Variants of an antibody Fv against a nucleotidyltransferase domain-containing protein

The target is a nucleotidyltransferase domain-containing protein from Gammaproteobacteria.

Target sequence: MAGLERLADVYGFGSYFKGESNFNDIDILIVQNSNSFKSCKVAISLKKNLLARVDKVSVTMLSKSEESEVNFIEKASAKHLSPYNGKNLCEIIAAIEDISSVCK

Starting Fv, with heavy (HC) and light (LC) chains each numbered sequentially: VH: QVQLVQSGAEVKKPGSSVKVSCKASGGTSRVYSVHWVRQAPGQGLEWIGRIVTTIGRTNYNQKFKGRATITADKSTSTAYMELSSLRSEDTAVYYCARFDYYGDTVFIYWGQGTLVTVSS VL: QIQLTQSPSSLSASVGDRVTITCSASSSVNGIYWYQQKPGKAPKAWIYYTSDLASGVPSRFSGSGSGTDYTLTISSLQPEDFATYYCQQANYLPYTFGGGTKVEIK

The two are predicted to dock like this:
């Protein structure tokens, strides 16, 4: 994935990413690199794809400036999973749950 | 090209444990999972479990839950599978298989296998 | 758990024959993988995502299917195709393999 535009970053937080077997949701944070149309469009598309393909997923979206203001990553102890370049949905799903046959 | 090299063959007594390693070399993906699969003599492939190395989450075939432990050390590109309370029916070749993700595709690589023989 | 049933369990055919191996899932999956394994060797990824041939796999191999029914076809069997072929689903945990199909050349 080297050299591709980094349009968003994907984080996991909550009990699922702490390794707890008893969890309600798979909590995902998408941080958009900017407020640009492209960054917003890409993040919305990623959210839609995650909701359609990953059971129990819950998605929060923030811009980079919004995240900086609230310090969500630090406060939630969110774990960085993957950058998103618009073309690596399979890597993101695999970083959450290894469902490789659904990436196509 | 990714190559997976597994630790050598082992002979074990019933009731003991074995830990098999699987080291990757070559260009590897940032996002990958390592699966462990075994094959008893003359038999088919049986999935033991896997680890998603990004988050360290593991899942096991219920048959092995409680006896199998899968771990990974990302700094050395090495995964491990430990099987405890060994029985004679655990005699098999144990394979690691890596699912390496690049963009919207996957490549699957297999180790050479590790024969584990359980006999008294 | 999704069971994969391969048919036939073994077959014997002549060089040049068309060979078809089936893999039936107990419930719908979004695609399968095929592996080739020769005696004494590790399996090799052979077909990805139902139909995508792995690097170096001859074009006489093809894969197709959807839902519960999948096939691997060898259009003109060659001596080097002697092997056992396994299907696998990696869609729903626990991941499962078919029982294998042993292909023997007469």
């Amino acid at each position: 994935m080297a050299g591709l535009e980094r349009l968003a970053d994907v984080y996991g937080f909550g009990s699922y990413f702490k390794g707890e077997s008893n969890f309600n949701d798979i909590d995902i944070l998408i941080v958009q690199n900017s407020n640009s149309f492209k960054s917003c469009k890409v993040a919305i598309s990623l959210k839609k794809n995650l909701l359609a393909r990953v059971d129990k997923v819950s998605v929060t979206m923030l811009s980079k400036s919004e995240e900086s203001e609230v310090n969500f990553i630090e406060k939630a102890s969110a774990k960085h999973l993957s950058p998103y370049n618009g073309k690596n949905l399979c890597e993101i799903i695999a970083a959450i749950e290894d469902i490789s046959s659904v990436c196509k | 090209q990714v190559q997976l090299v597994q630790s050598g063959a082992e002979v074990k007594k019933p009731g003991s444990s074995v830990k098999v390693s699987c080291k990757a070399s070559g260009g590897t993906s940032r996002v990958y999972s390592v699966h462990w699969v075994r094959q008893a003599p003359g038999q088919g492939l049986e999935w033991i479990g896997r680890i998603v190395t990004t988050i360290g989450r593991t899942n096991y075939n219920q048959k092995f839950k409680g006896r199998a432990t899968i771990t990974a050390d990302k700094s050395t590109s090495t995964a491990y599978m430990e099987l405890s309370s060994l029985r004679s029916e655990d005699t098999a070749v144990y394979y690691c298989a890596r699912f390496d993700y690049y963009g919207d595709t996957v490549f699957i690589y297999w180790g050479q296998g590790t024969l584990v023989t359980v006999s008294s | 758990q999704i069971q994969l049933t391969q048919s036939p369990s073994s077959l014997s055919a002549s060089v040049g024959d068309r060979v078809t191996i089936t893999c039936s899932a107990s419930s719908s999956v979004n695609g399968i993988y095929w592996y080739q394994q020769k005696p004494g060797k590790a399996p090799k990824a052979w077909i990805y995502y139902t139909s995508d041939l792995a690097s170096g796999v001859p074009s006489r191999f093809s894969g197709s299917g959807s839902g519960t029914d999948y096939t691997l076809t060898i259009s003109s069997l060659q001596p080097e195709d002697f092997a056992t072929y396994y299907c696998q689903q990696a869609n729903y945990l626990p991941y499962t393999f078919g029982g294998g199909t042993k292909v023997e050349i007469k």

All structures and binding changes described here are computed predictions, not measurements.

The first mutant modifies the starting design through HC Arg57Gly, and its predicted affinity falls sharply. In CDR-H2, the arginine hydrogen-bonds to the backbone of target Tyr16 and lies against target Tyr16 and Phe23. Glycine has no side chain to do either job, and the mutant cannot be placed reliably on the target.

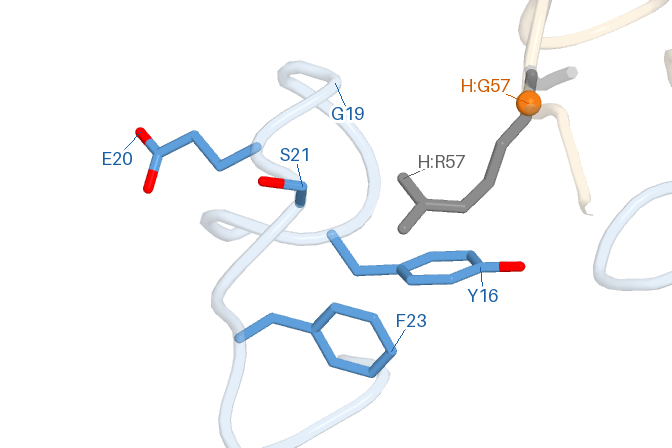
HC Arg57Gly near target Tyr16 and Phe23, with the old side chain in gray, the new residue in orange and target residues in blue. Only one of the repeated predictions is pictured each time, with dashes for its possible hydrogen bonds; the description keeps to bonds found in a majority of the models.

When HC Arg57Lys and LC Leu93Ile are applied together, binding should weaken greatly. LC Leu93, in CDR-L3, only grazes target Glu97. Lysine keeps the charge at HC 57 but lacks the flat guanidinium group that suits aromatic neighbours. That is a plausible cause, although no dependable complex emerges and the swaps are not separated.

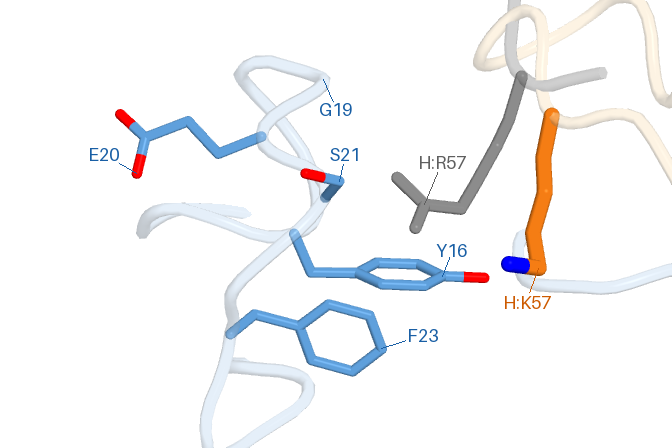
HC Arg57Lys beside target Tyr16, Glu20 and Phe23.

Introducing HC Ile55Leu greatly decreases the predicted affinity. This CDR-H2 isoleucine rests on target Phe17, whereas the mutant's binding mode is uncertain. Since the two side chains match in size and hydrophobicity, the position of the branch probably matters.

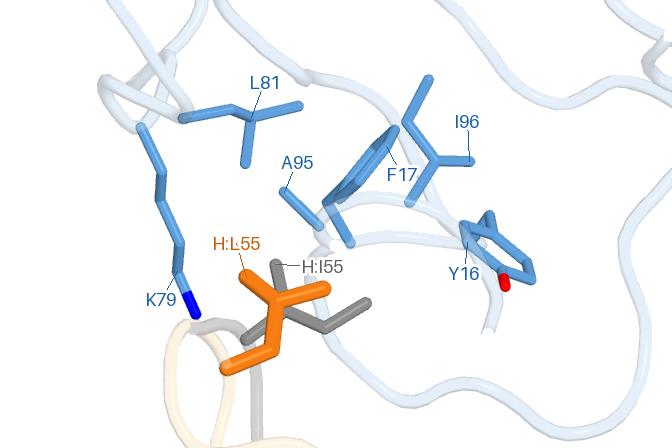
HC Ile55Leu among target Phe17, Lys79 and Ile96.

With HC Tyr101Asn in CDR-H3, modelled affinity drops steeply. The tyrosine contacts target Cys90, Glu91, Ala94 and Ser100 and hydrogen-bonds to target Asp98. Asparagine is presumably too short to span this surface, and the mutant finds no well-defined orientation.

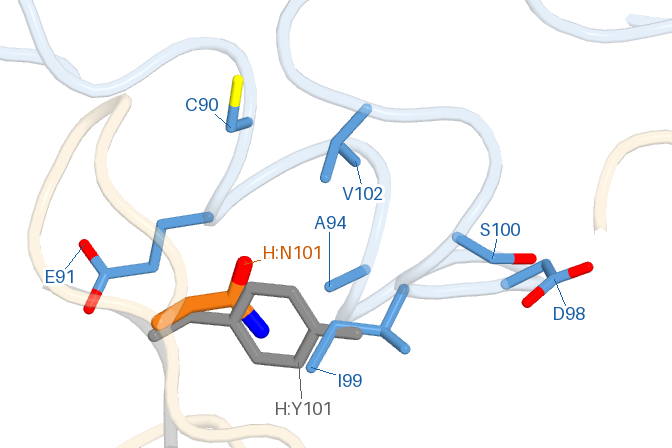
HC Tyr101Asn with target Cys90, Glu91, Ala94, Asp98 and Ser100.

When HC Asp104Ile is applied, the interaction should become much weaker. The CDR-H3 aspartate only brushes target Lys87 and Cys90, and the mutant has no trustworthy placement, so contacts do not explain the loss. The loop may tolerate a branched, nonpolar residue poorly here.

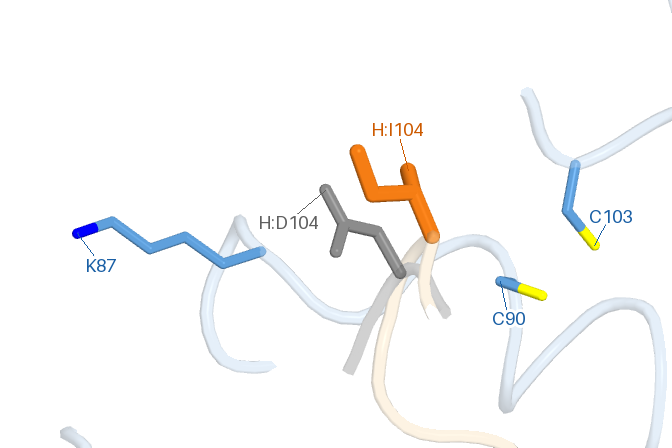
HC Asp104Ile, overlaid on the earlier design's pose, near target Lys87, Cys90 and Cys103.

Introducing HC Val31Lys with HC Phe99His greatly lowers the expected affinity. The CDR-H1 valine sits against target Glu91, Ala94 and Ala95, while the CDR-H3 phenylalanine scarcely reaches target Ser100. No reliable complex results. A long, charged lysine may fit the alanine-lined helix face badly, but either swap could be responsible.

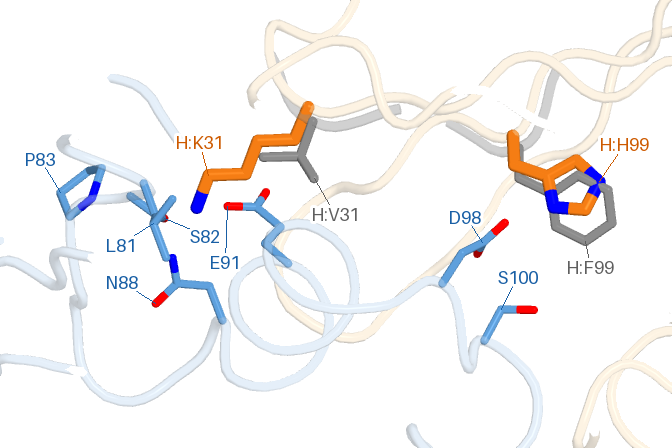
HC Val31Lys and HC Phe99His, overlaid on the earlier design's pose, near target Glu91, Asp98 and Ser100.

The binder is next modified through LC Tyr33Asn, and its computed affinity falls far below that of the incumbent, still the starting design. This CDR-L1 tyrosine hydrogen-bonds to target Ser100. The shorter asparagine may not reach that target loop, though the mutant's geometry is too uncertain to tell.

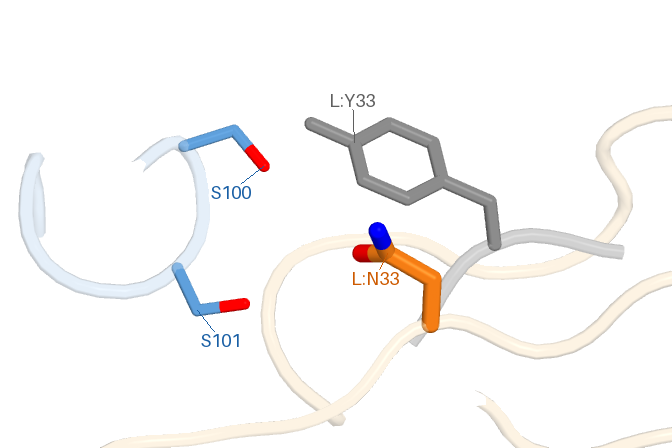
LC Tyr33Asn beside target Ser100 and Ser101.

When HC Thr54Leu is applied, binding should strengthen, and this mutant becomes the incumbent. The CDR-H2 threonine lies against target Ala95, whereas leucine meets target Leu81. HC Arg30 also gains a hydrogen bond to the backbone of that target leucine. A longer nonpolar side chain seems to suit this hydrophobic spot on the target strand.

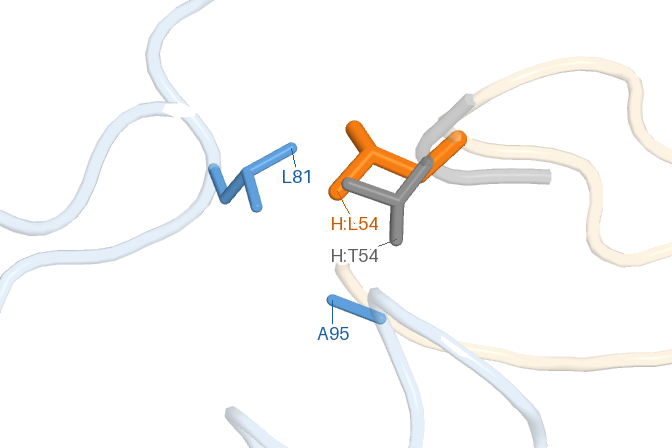
HC Thr54Leu with target Leu81 and Ala95.

Introducing HC Val31Ile and HC Thr53Val increases the predicted affinity, and both swaps are carried forward. The isoleucine covers target Glu91, Ala94 and Ala95 as valine does, while HC 53 in CDR-H2 makes no stable target contact in either form. Elsewhere, HC Ile55 now reaches target Lys79, HC Val106 meets target Cys103, and HC Asp104 forms a main-chain hydrogen bond with target Lys104. Fuller packing or a shift in CDR-H2 could contribute, but neither swap can be credited alone.

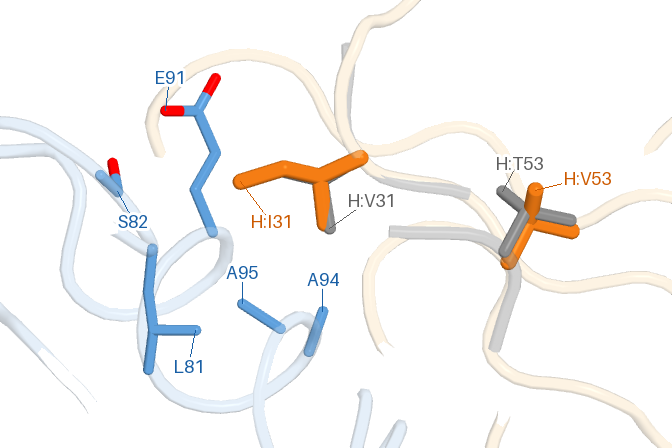
HC Val31Ile and HC Thr53Val near target Leu81, Glu91, Ala94 and Ala95.

With HC Val52Leu and HC Arg57Phe, both in CDR-H2, modelled affinity falls sharply. The valine lightly touches target Ala94, Ala95, Glu97 and Asp98, and the arginine now bonds to the backbones of target Tyr16 and Glu20. The mutant settles into no clear position. Leucine may crowd the helix, and phenylalanine cannot donate the arginine's hydrogen bonds.

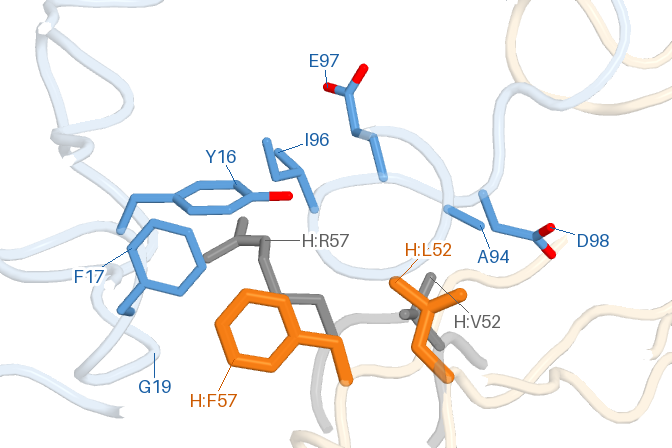
HC Val52Leu and HC Arg57Phe near target Tyr16, Phe17, Glu97 and Asp98.

When HC Arg30Ser and HC Ser33Lys are applied in CDR-H1, binding should weaken greatly. HC 30 loses its bond to the backbone of target Leu81. At HC 33, serine's hydrogen bond to target Asp98 gives way to a salt bridge, and the lysine also contacts target Ala94 and bonds to the backbone of target Glu97. However, CDR-H3 loses contacts with target Cys103 and Lys104. The bulkier lysine may displace the binder, though losing the arginine could matter as much.

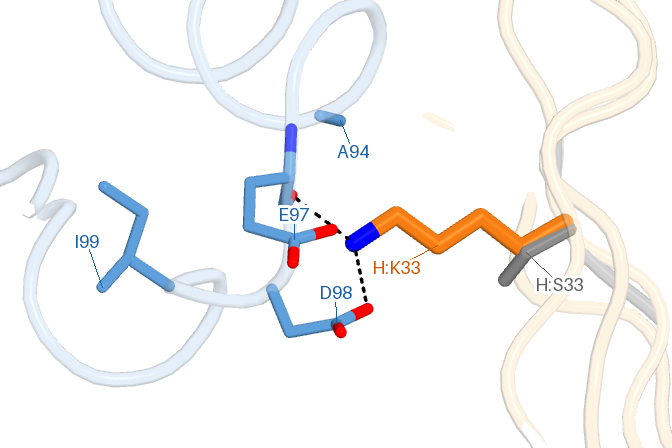
HC Ser33Lys among target Ala94, Glu97 and Asp98.

Introducing HC Leu54Ile decreases the computed affinity. The residue's backbone still bonds to target Lys79, but its side chain leaves target Leu81 for Ala95, and CDR-H3 again loses contacts with target Cys103 and Lys104. Threonine and isoleucine both branch near the backbone and both settle on target Ala95, suggesting that leucine's advantage comes from branching farther out.

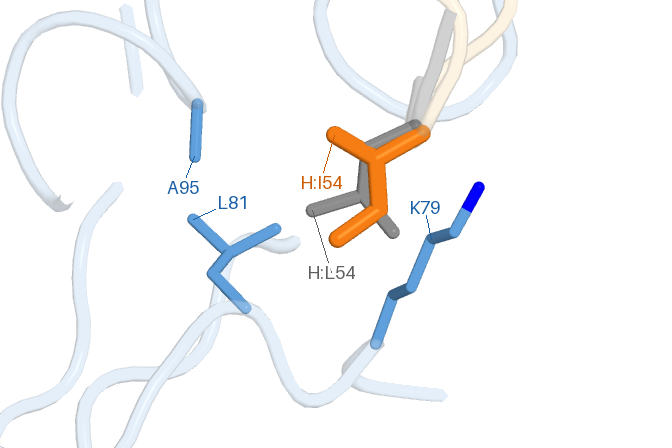
HC Leu54Ile with target Lys79, Leu81 and Ala95.

The binder is then modified through HC Asp104Asn, and its predicted affinity holds about steady, so the incumbent stays. Asparagine retains the main-chain bond to target Lys104 and adds bonds to the backbones of target Leu89 and Cys90, while contacts with target Ser100 and Ser101 are lost elsewhere. Together with the isoleucine mutant, this suggests that a small polar side chain matters more here than charge.

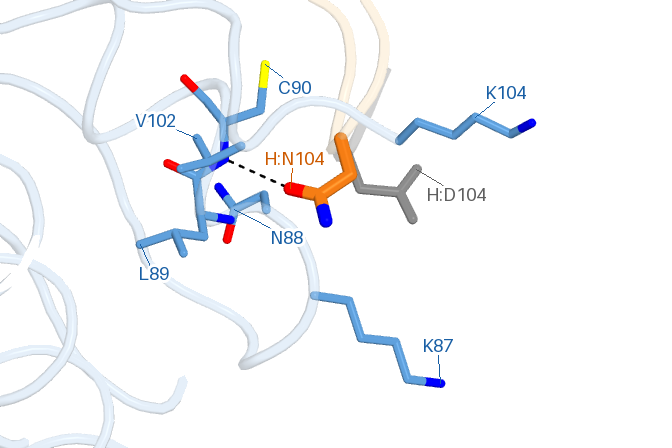
HC Asp104Asn near target Leu89, Cys90 and Lys104.

When HC Ile55Leu is applied to the present incumbent, binding should again be far weaker. Leucine keeps contact with target Phe17 and Lys79 but not Ile96. HC Arg57 also loses its bond to target Glu20, and HC Asp104 its bond to target Lys104. Isoleucine's shape appears to fit this site better and may help seat the rest of the interface.

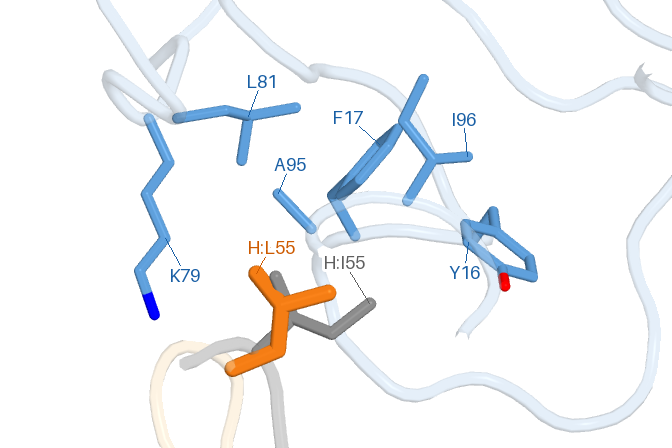
HC Ile55Leu beside target Phe17, Lys79 and Ile96.

Introducing LC Asp52Ser increases the expected affinity, and the swap is kept. The CDR-L2 aspartate only skims target Lys104, and serine makes no persistent contact, so local contacts do not explain the gain. The effect may be indirect: HC Phe99 and HC Tyr101 engage target Ile99 and HC Val52 settles against target Asp98, while HC Tyr101 and LC Tyr33 release target Ser100.

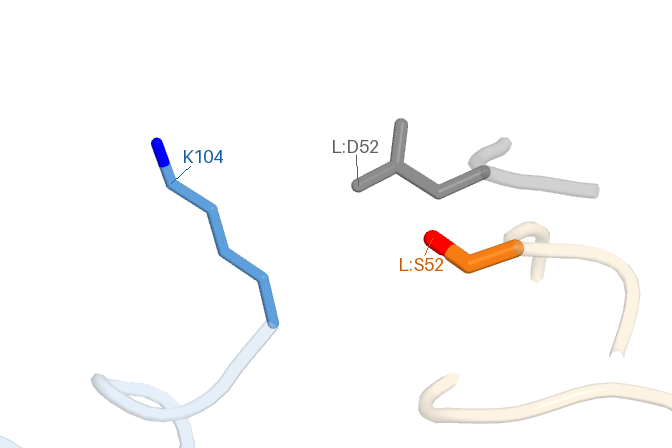
LC Asp52Ser near target Lys104.

The best design overall carries HC Val31Ile, HC Thr53Val, HC Thr54Leu and LC Asp52Ser. Its interface is confidently modelled, and it is predicted to bind far better than the starting design.

Final sequence: VH: QVQLVQSGAEVKKPGSSVKVSCKASGGTSRIYSVHWVRQAPGQGLEWIGRIVVLIGRTNYNQKFKGRATITADKSTSTAYMELSSLRSEDTAVYYCARFDYYGDTVFIYWGQGTLVTVSS VL: QIQLTQSPSSLSASVGDRVTITCSASSSVNGIYWYQQKPGKAPKAWIYYTSSLASGVPSRFSGSGSGTDYTLTISSLQPEDFATYYCQQANYLPYTFGGGTKVEIK

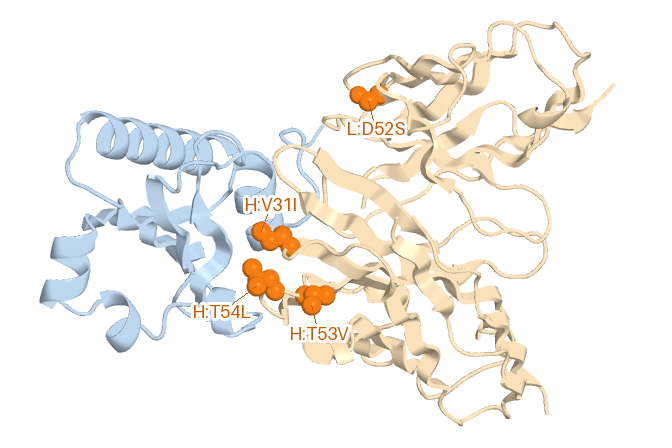
The final complex, with the target in pale blue, the binder in pale orange and the side chains that differ from the start as orange spheres.

Against this target, the predictions favor a binder that surrounds target Asp98 with polar partners (HC Ser33, His35, Arg50 and Tyr101) and covers the neighbouring surface with well-fitted aliphatic residues. These are leucine at HC 54 for target Leu81, isoleucine at HC 55 for target Phe17 and Lys79, and isoleucine at HC 31 for target Ala94 and Ala95, the last tested only alongside HC Val53. They also favor arginine at HC 57 for target Tyr16 and Phe23, tyrosines at HC 101 and LC 33 near target Ile99, aspartate or asparagine at HC 104, and serine over aspartate at LC 52. They disfavor shortening those tyrosines, replacing HC Arg57, moving the side-chain branch at HC 54 or 55, and placing isoleucine at HC 104. Lysine at HC 31 or 33 is also suspect, although each appears only in a double mutant.